A methionine lies at the heart of the site studied here on the addiction module antidote protein HigA, a bacterial antitoxin. Leucines and a proline extend the nonpolar surface around it, and charged side chains line the edges.

Target sequence: MIHEPLHPGEIIKELCINATGLTVTQVAKKLGVDRTTFSRLINGHAGISPEMAVRLSIALETPAAMWMNLQRDFDLYKAEKRRKKLRVEKITQAAA

Starting minibinder, 84 residues: SIEETLEEVKEAIENKESLSDTQKKILIQLLEVLAEEGLDEEIYEKALELVAEDLKKDGISPNESIWNLLRRFYEALKEEKKNQ

In silico complex, binder last:
């Protein structure tokens, strides 16, 4: 059960910057993306795309699915907070 | 049971004073999503036991603790594929 999951960018920042002492520019180069793309990710302004999940999986030797699951949990948590604001009807079979 | 072992590891993480709240959340979130990877139960439980051993060590930095968790599960995934 996830109470309030961290934005995946916080996890990436901890692993790639705080744990290594590498700069944002150095990590972006290792991931093969421009600095702005990586900076937006670790600062919470962008989510993990499937392509980024694969890049992270190569760079960190992790399952790509792990990254997508972290993003899924964050996105789902945010969407569920707005559950009562959604105007949705149950889908049922029509009576003959 | 695996659920009991996982909860014990989560409690060990929560009780580790050298970890920040953010680092504890990271470790717990990683454990939970890695549980979904479909590892063989014996291999997954072995990885959890190794993580628990790493957490008992004094002098290990918080950053090293997080990286150790990832390496334990990466090695577990490799071992499972090797046996298939």

All structures were computed, and each verdict on binding came from a prediction of interface quality, not from an experiment. The starting binder met the target with helices 2 and 4, both of which touched the target's Met66. Each trial applied its edits to the best design so far, called the incumbent.

Trial 1 made four edits in helix 2: K25H, I26Y, E32R and E36M. Binder Lys25 had rested on target Leu6 and Ile26 on target Ile11 and Glu14, while Glu32 grazed the target's N-terminus and Glu36 formed a salt bridge with its Arg72. The variant scored far below the starting design. No reliable pose emerged, so crowding by the tyrosine and loss of the salt bridge were only possible explanations.

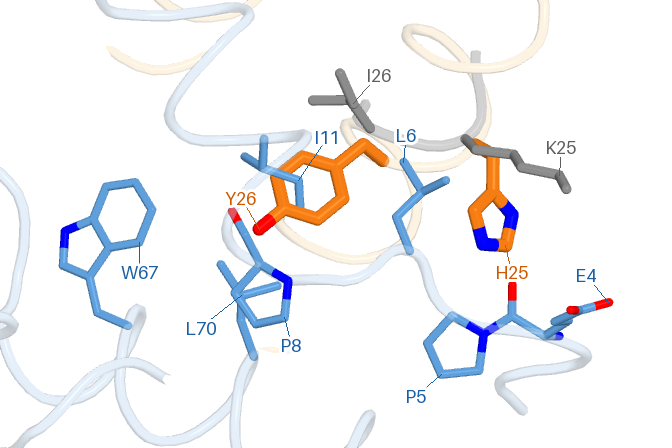
I26Y and K25H, with the variant laid onto the earlier pose near target Leu6, Pro8 and Ile11; old side chains are gray, new ones orange and target residues blue. Only one of the repeated predictions is pictured each time, with dashes for its possible hydrogen bonds; some don't hold up in repeat predictions, and the text doesn't count them.

Trial 2 tested Q23F, replacing a helix 2 glutamine that hydrogen-bonded to target Glu14. Predicted affinity fell. The phenylalanine lay against Glu14 but had no donor to offer its carboxylate, which suggested that this position needed a polar side chain.

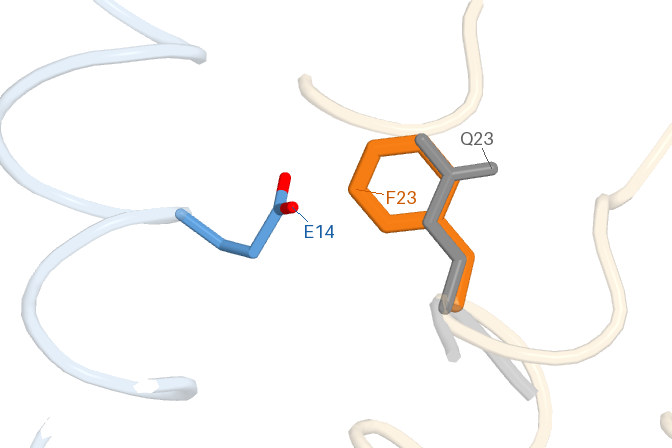
Q23F beside target Glu14.

Trial 3 paired E32I with L77F. Binder Glu32 had only brushed target Met1 and Ile2, and Leu77, in helix 4, had sat against target Pro63. The variant was predicted to bind worse. Ile32 reached target His3 and binder Glu37 gained a hydrogen bond to target Asn69, but Phe77 made no lasting contact. Uncovering the proline may have outweighed those gains.

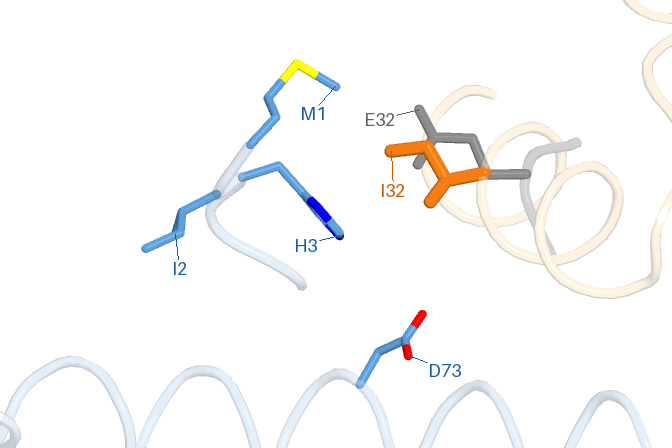
E32I with target Met1, Ile2, His3 and Asp73.

In trial 4, L34F altered a binder leucine lying on target Pro63 and Met66, and E36L replaced the partner of target Arg72. This design was expected to be a weaker binder. Phe34 kept the same neighbors, whereas Leu36 hardly reached the arginine. Binder Glu37 again bonded to target Asn69, with which Val33 lost contact. The missing salt bridge was a plausible cause, though the larger ring could also have contributed.

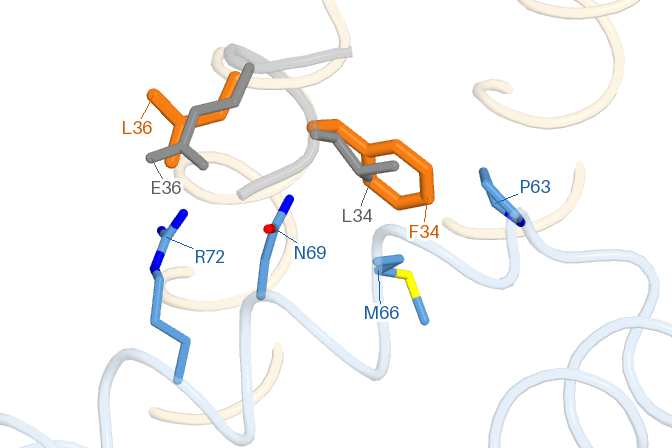
L34F and E36L with target Pro63, Met66, Asn69 and Arg72.

Trial 5 reversed two charges in helix 2 through K25E and E37R. The lysine had touched target Leu6, and the glutamate target Pro63. Predicted affinity fell steeply, and the complex could not be modelled with confidence. Repulsion of binder Glu25 by target Glu4, or of binder Arg37 by target Arg72, was conceivable but could not be checked.

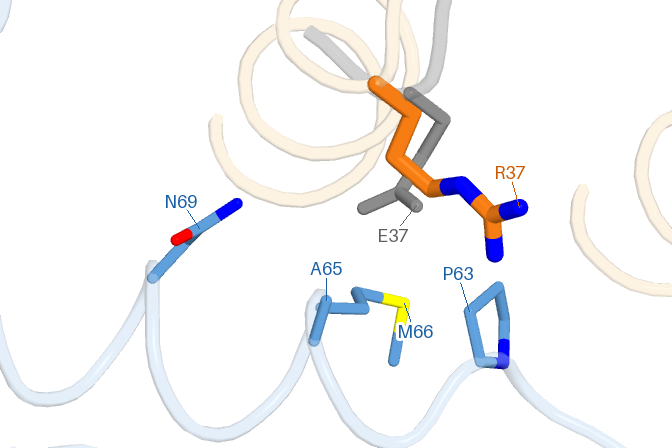
E37R, with the variant laid onto the earlier pose near target Pro63, Ala65, Met66 and Asn69.

Trial 6 combined K25R, at the residue on target Leu6, with N63E in helix 4, where the asparagine had bonded to the backbone of target Asn18 and touched Ala19. The variant scored above the starting design and became the incumbent. Arg25 stayed on Leu6 and added a hydrogen bond to the backbone of target Glu4. Glu63 kept Ala19 but gave up the backbone bond and sat near the like charge of target Glu14, so the arginine seemed the likelier source of the gain.

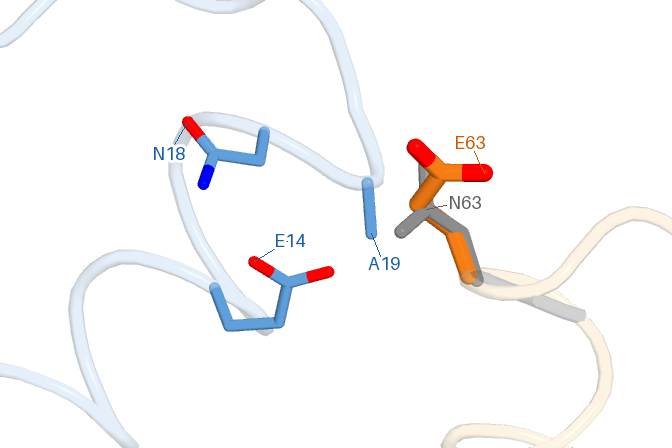
N63E with target Glu14, Asn18 and Ala19.

Trial 7 introduced I66Y at a helix 4 residue nestled against target Glu14 and Leu15. The design was predicted to bind far worse. The tyrosine kept both contacts and reached target Ala19, and packing on target Leu70 and Thr62 increased elsewhere. However, binder Glu37 left target Pro63, and Glu36 lost a hydrogen bond it had been making to target Asn69. The bulky ring probably shifted the binder into a poorer fit.

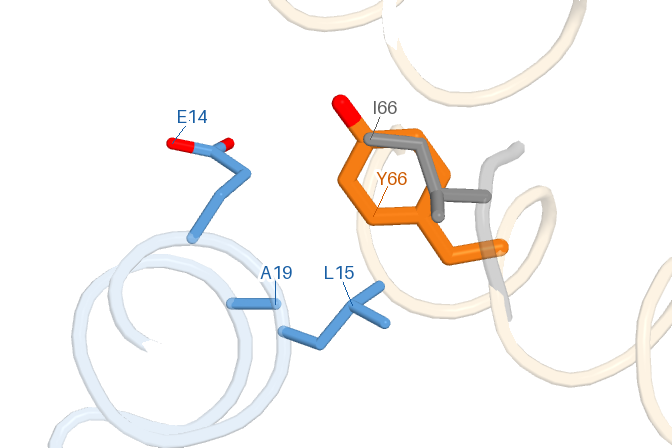
I66Y with target Glu14, Leu15 and Ala19.

Trial 8 shrank two helix 4 residues with E63D and W67F. Binder Glu63 had touched target Ala19, while Trp67 had covered target Leu15 and Leu60 and bonded to the Leu15 backbone. Predicted affinity dropped sharply. Neither new side chain held a steady contact, and binder Leu70 parted from target Thr62 and Met66. This stretch of helix 4 appeared to have lifted away, although neither edit could be singled out.

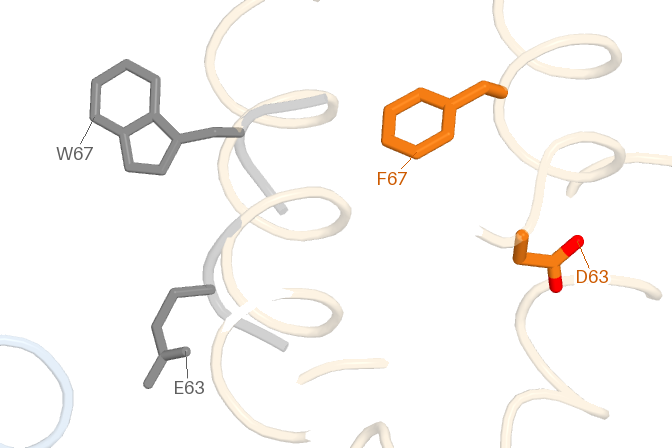
W67F and E63D, with the old binder laid onto the new pose and no target residue near enough to draw.

The edits of trial 9 were R25I and Q29H. Both old residues had bonded to the backbone of the target's N-terminal loop, Arg25 at Glu4 and Gln29 at Leu6, while lying against that loop. The variant scored far below the incumbent. Ile25 still touched target Leu6, and His29 met target Pro5 and Leu70, but both hydrogen bonds were gone. Packing alone seemed a poor substitute for polar anchors on the loop.

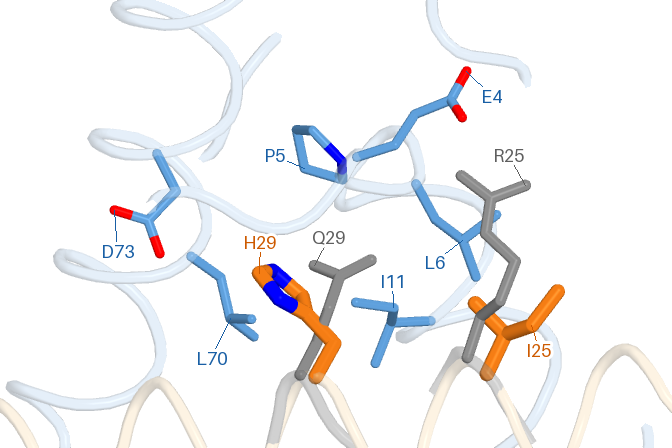
Q29H and R25I with target Glu4, Pro5, Leu6 and Leu70.

Trial 10 comprised R25I, Q29V, V33L and Y74K. Besides the two loop anchors, these replaced binder Val33, which lay on target Asn69 and Leu70, and Tyr74, which packed against and bonded to target Glu61. A much weaker binder was predicted. Leu33 extended to target Met66, and Lys74 formed a salt bridge with Glu61 and a bond to the backbone of target Leu60. Yet Val29 scarcely reached the target and both bonds to the loop vanished, a likely cause shared with trial 9.

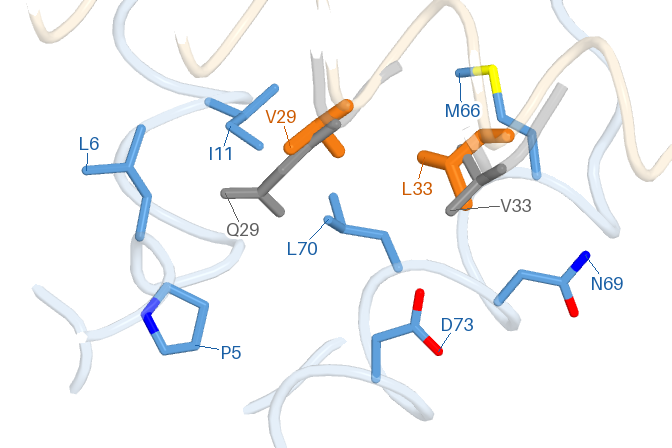
V33L and Q29V with target Pro5, Leu6, Met66, Asn69 and Leu70.

Trial 11 exchanged two binder glutamates through E37M and E63H. The first had rested on target Pro63, and the second on target Ala19, close to Glu14. Predicted affinity rose, and both edits were carried forward. Met37 spread across target Pro63 and Ala65, a nonpolar patch suited to its flexible chain. His63 hydrogen-bonded to Glu14 and packed on Asn18 and Ala19, turning a probable repulsion into a favorable pairing. Either edit, or both, could have produced the gain.

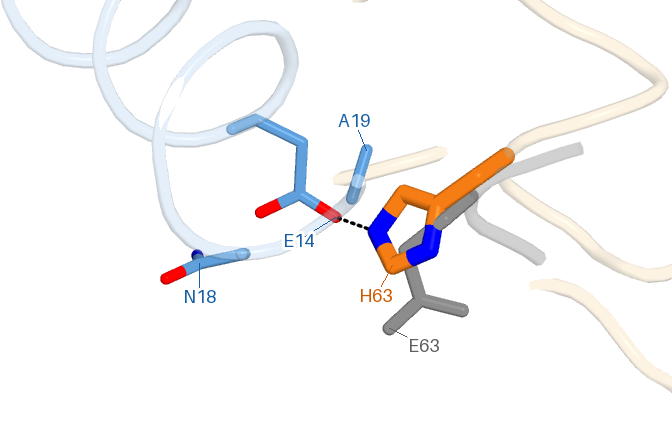
E63H with target Glu14, Asn18 and Ala19.

Trial 12 made the single edit L27M at a helix 2 position with no stable target contact. The variant was predicted to bind better and replaced the incumbent. Met27 also stayed clear of the target, so the contacts did not explain the result; a change in the binder's internal packing was one possibility.

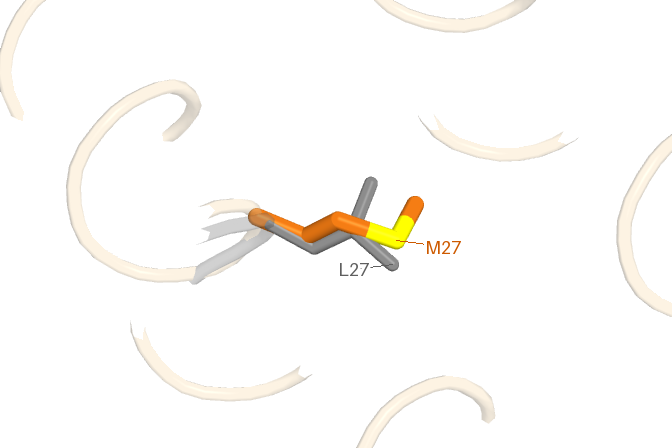
L27M, with no target residue near enough to draw.

Trial 13 brought together T5L, L48A, W67F and L70I. Binder Thr5 and Leu48, in helices 1 and 3, lay off the interface. Binder Trp67 had touched target Leu15 and Leu60, and binder Leu70 had touched target Leu15, Thr62 and Met66. The design scored above the incumbent, and all four edits were kept. Leu5 and Ala48 made no steady contact, Phe67 settled on Leu15 and Ala19, Ile70 retained Thr62 and Met66, and binder Tyr74 reached target Pro63. Helix 4 may have seated more snugly. W67F had also been part of the large decline in trial 8, so its effect probably depended on the accompanying residues.

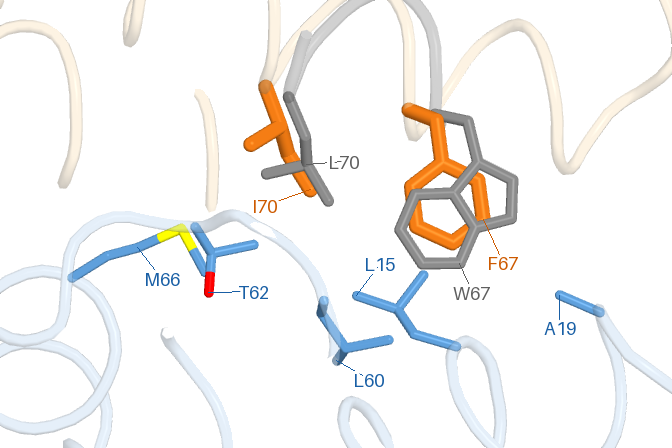
L70I and W67F with target Leu15, Ala19, Leu60, Thr62 and Met66.

Trial 14 applied Q23H, R25V, V33N and F67W. Binder Gln23 had bonded to target Glu14 and Arg25 to the backbone of target Glu4. Val33 had covered target Met66, Asn69 and Leu70, and Phe67 target Leu15 and Ala19. Predicted affinity declined. His23 preserved its bond, Val25 kept only Leu6, and Trp67 traded Ala19 for Leu60. Asn33 bonded to target Arg72 and Asp73 but left Met66 and Leu70. These new polar contacts apparently did not repay the lost loop anchor and nonpolar packing.

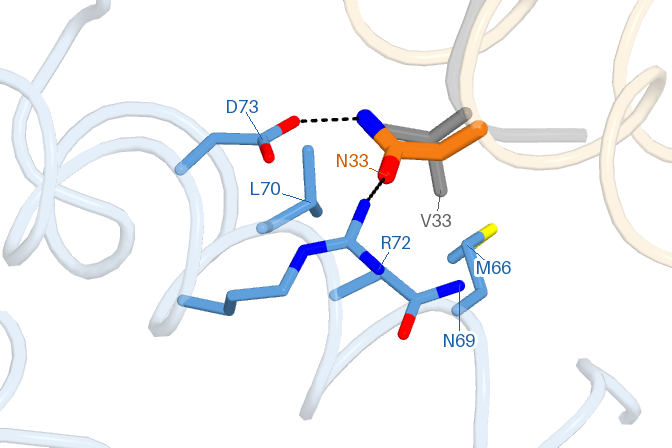
V33N with target Met66, Asn69, Leu70, Arg72 and Asp73.

Trial 15 consisted of E36R, M37Q, F67W and L77K. Binder Glu36 had paired with target Arg72, Met37 had covered target Pro63, Ala65 and Met66, Phe67 had lain on Leu15 and Ala19, and Leu77 had touched Pro63. The variant was expected to be a weaker binder. Trp67 packed on target Leu15, Leu60 and Thr62, but the other new residues all disengaged. An arginine facing an arginine and polar groups over a nonpolar patch were both reasonable suspects.

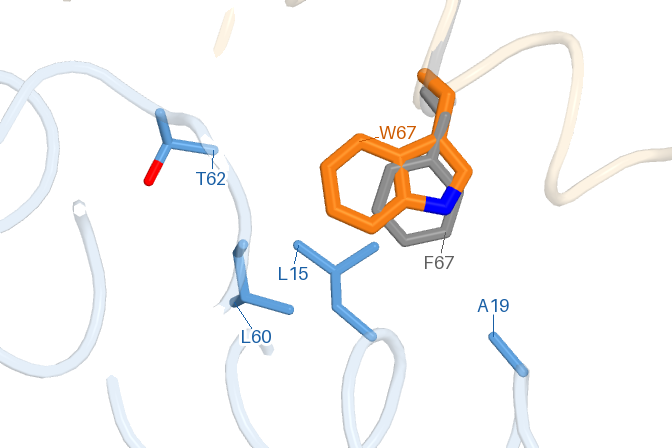
F67W with target Leu15, Ala19, Leu60 and Thr62.

Trial 16 tested E32D and L50G. Binder Glu32 had skimmed target Ile2, and Leu50, in helix 3, had no regular target contact. The variant scored about level with the incumbent, which was retained. Neither new residue engaged the target, suggesting that the faint contact at position 32 mattered little.

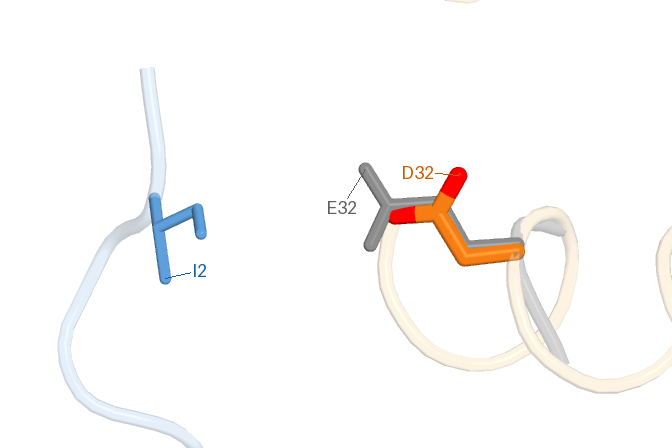
E32D beside target Ile2.

Trial 17 reversed a charge with E42K, at a helix 3 position off the interface. Predicted affinity was essentially unchanged, and the edit was not kept. Lys42 likewise made no steady contact, which probably explained the indifference to its charge.

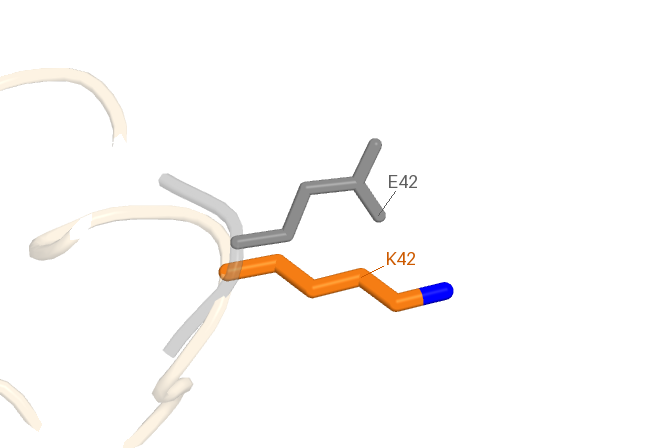
E42K, with no target residue near enough to draw.

The best design overall came from trial 13. It scored far above the start, had a confidently predicted interface, and carried T5L, K25R, L27M, E37M, L48A, N63H, W67F and L70I.

Final sequence: SIEELLEEVKEAIENKESLSDTQKRIMIQLLEVLAEMGLDEEIYEKAAELVAEDLKKDGISPHESIFNLIRRFYEALKEEKKNQ

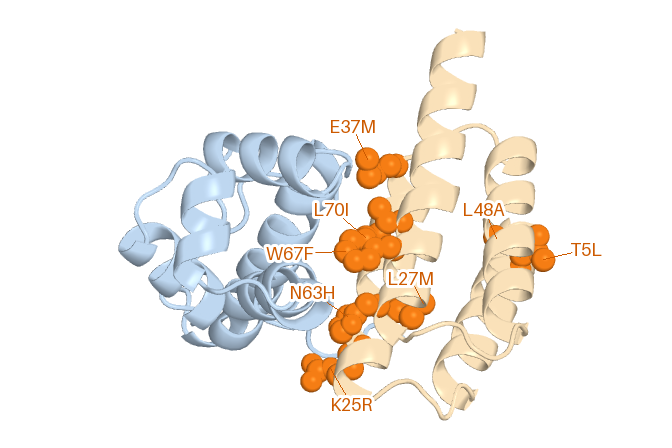
The final complex, with the target pale blue, the binder pale orange and side chains that differ from the start as orange spheres.

The predictions favored a nonpolar center of moderately sized side chains. Binder Leu30, Val33, Leu34, Met37, Ile70 and Leu77 together covered the target patch around Pro63, Met66 and Leu70, with Tyr74 alongside on Glu61, Thr62 and Pro63. Binder Ile26 lay on target Leu6 and Ile11, and binder Ile66 and Phe67 on target Leu15. Around this center, the favored residues were polar and matched to their partners: binder Arg25 and Gln29 bonding to the backbone of the N-terminal loop, Gln23 and His63 bonding to target Glu14, and Glu36 opposite target Arg72.

The clearest edits to avoid, each tested alone, were tyrosine at binder position 66 and phenylalanine at position 23. Evidence from combined edits also argued against giving up the loop hydrogen bonds or the Arg72 salt bridge, and against introducing polar residues at positions 33, 37 and 77 of the best design. Additional contacts did not by themselves raise predicted affinity, and the variants that fared well kept both the nonpolar center and its polar anchors in place.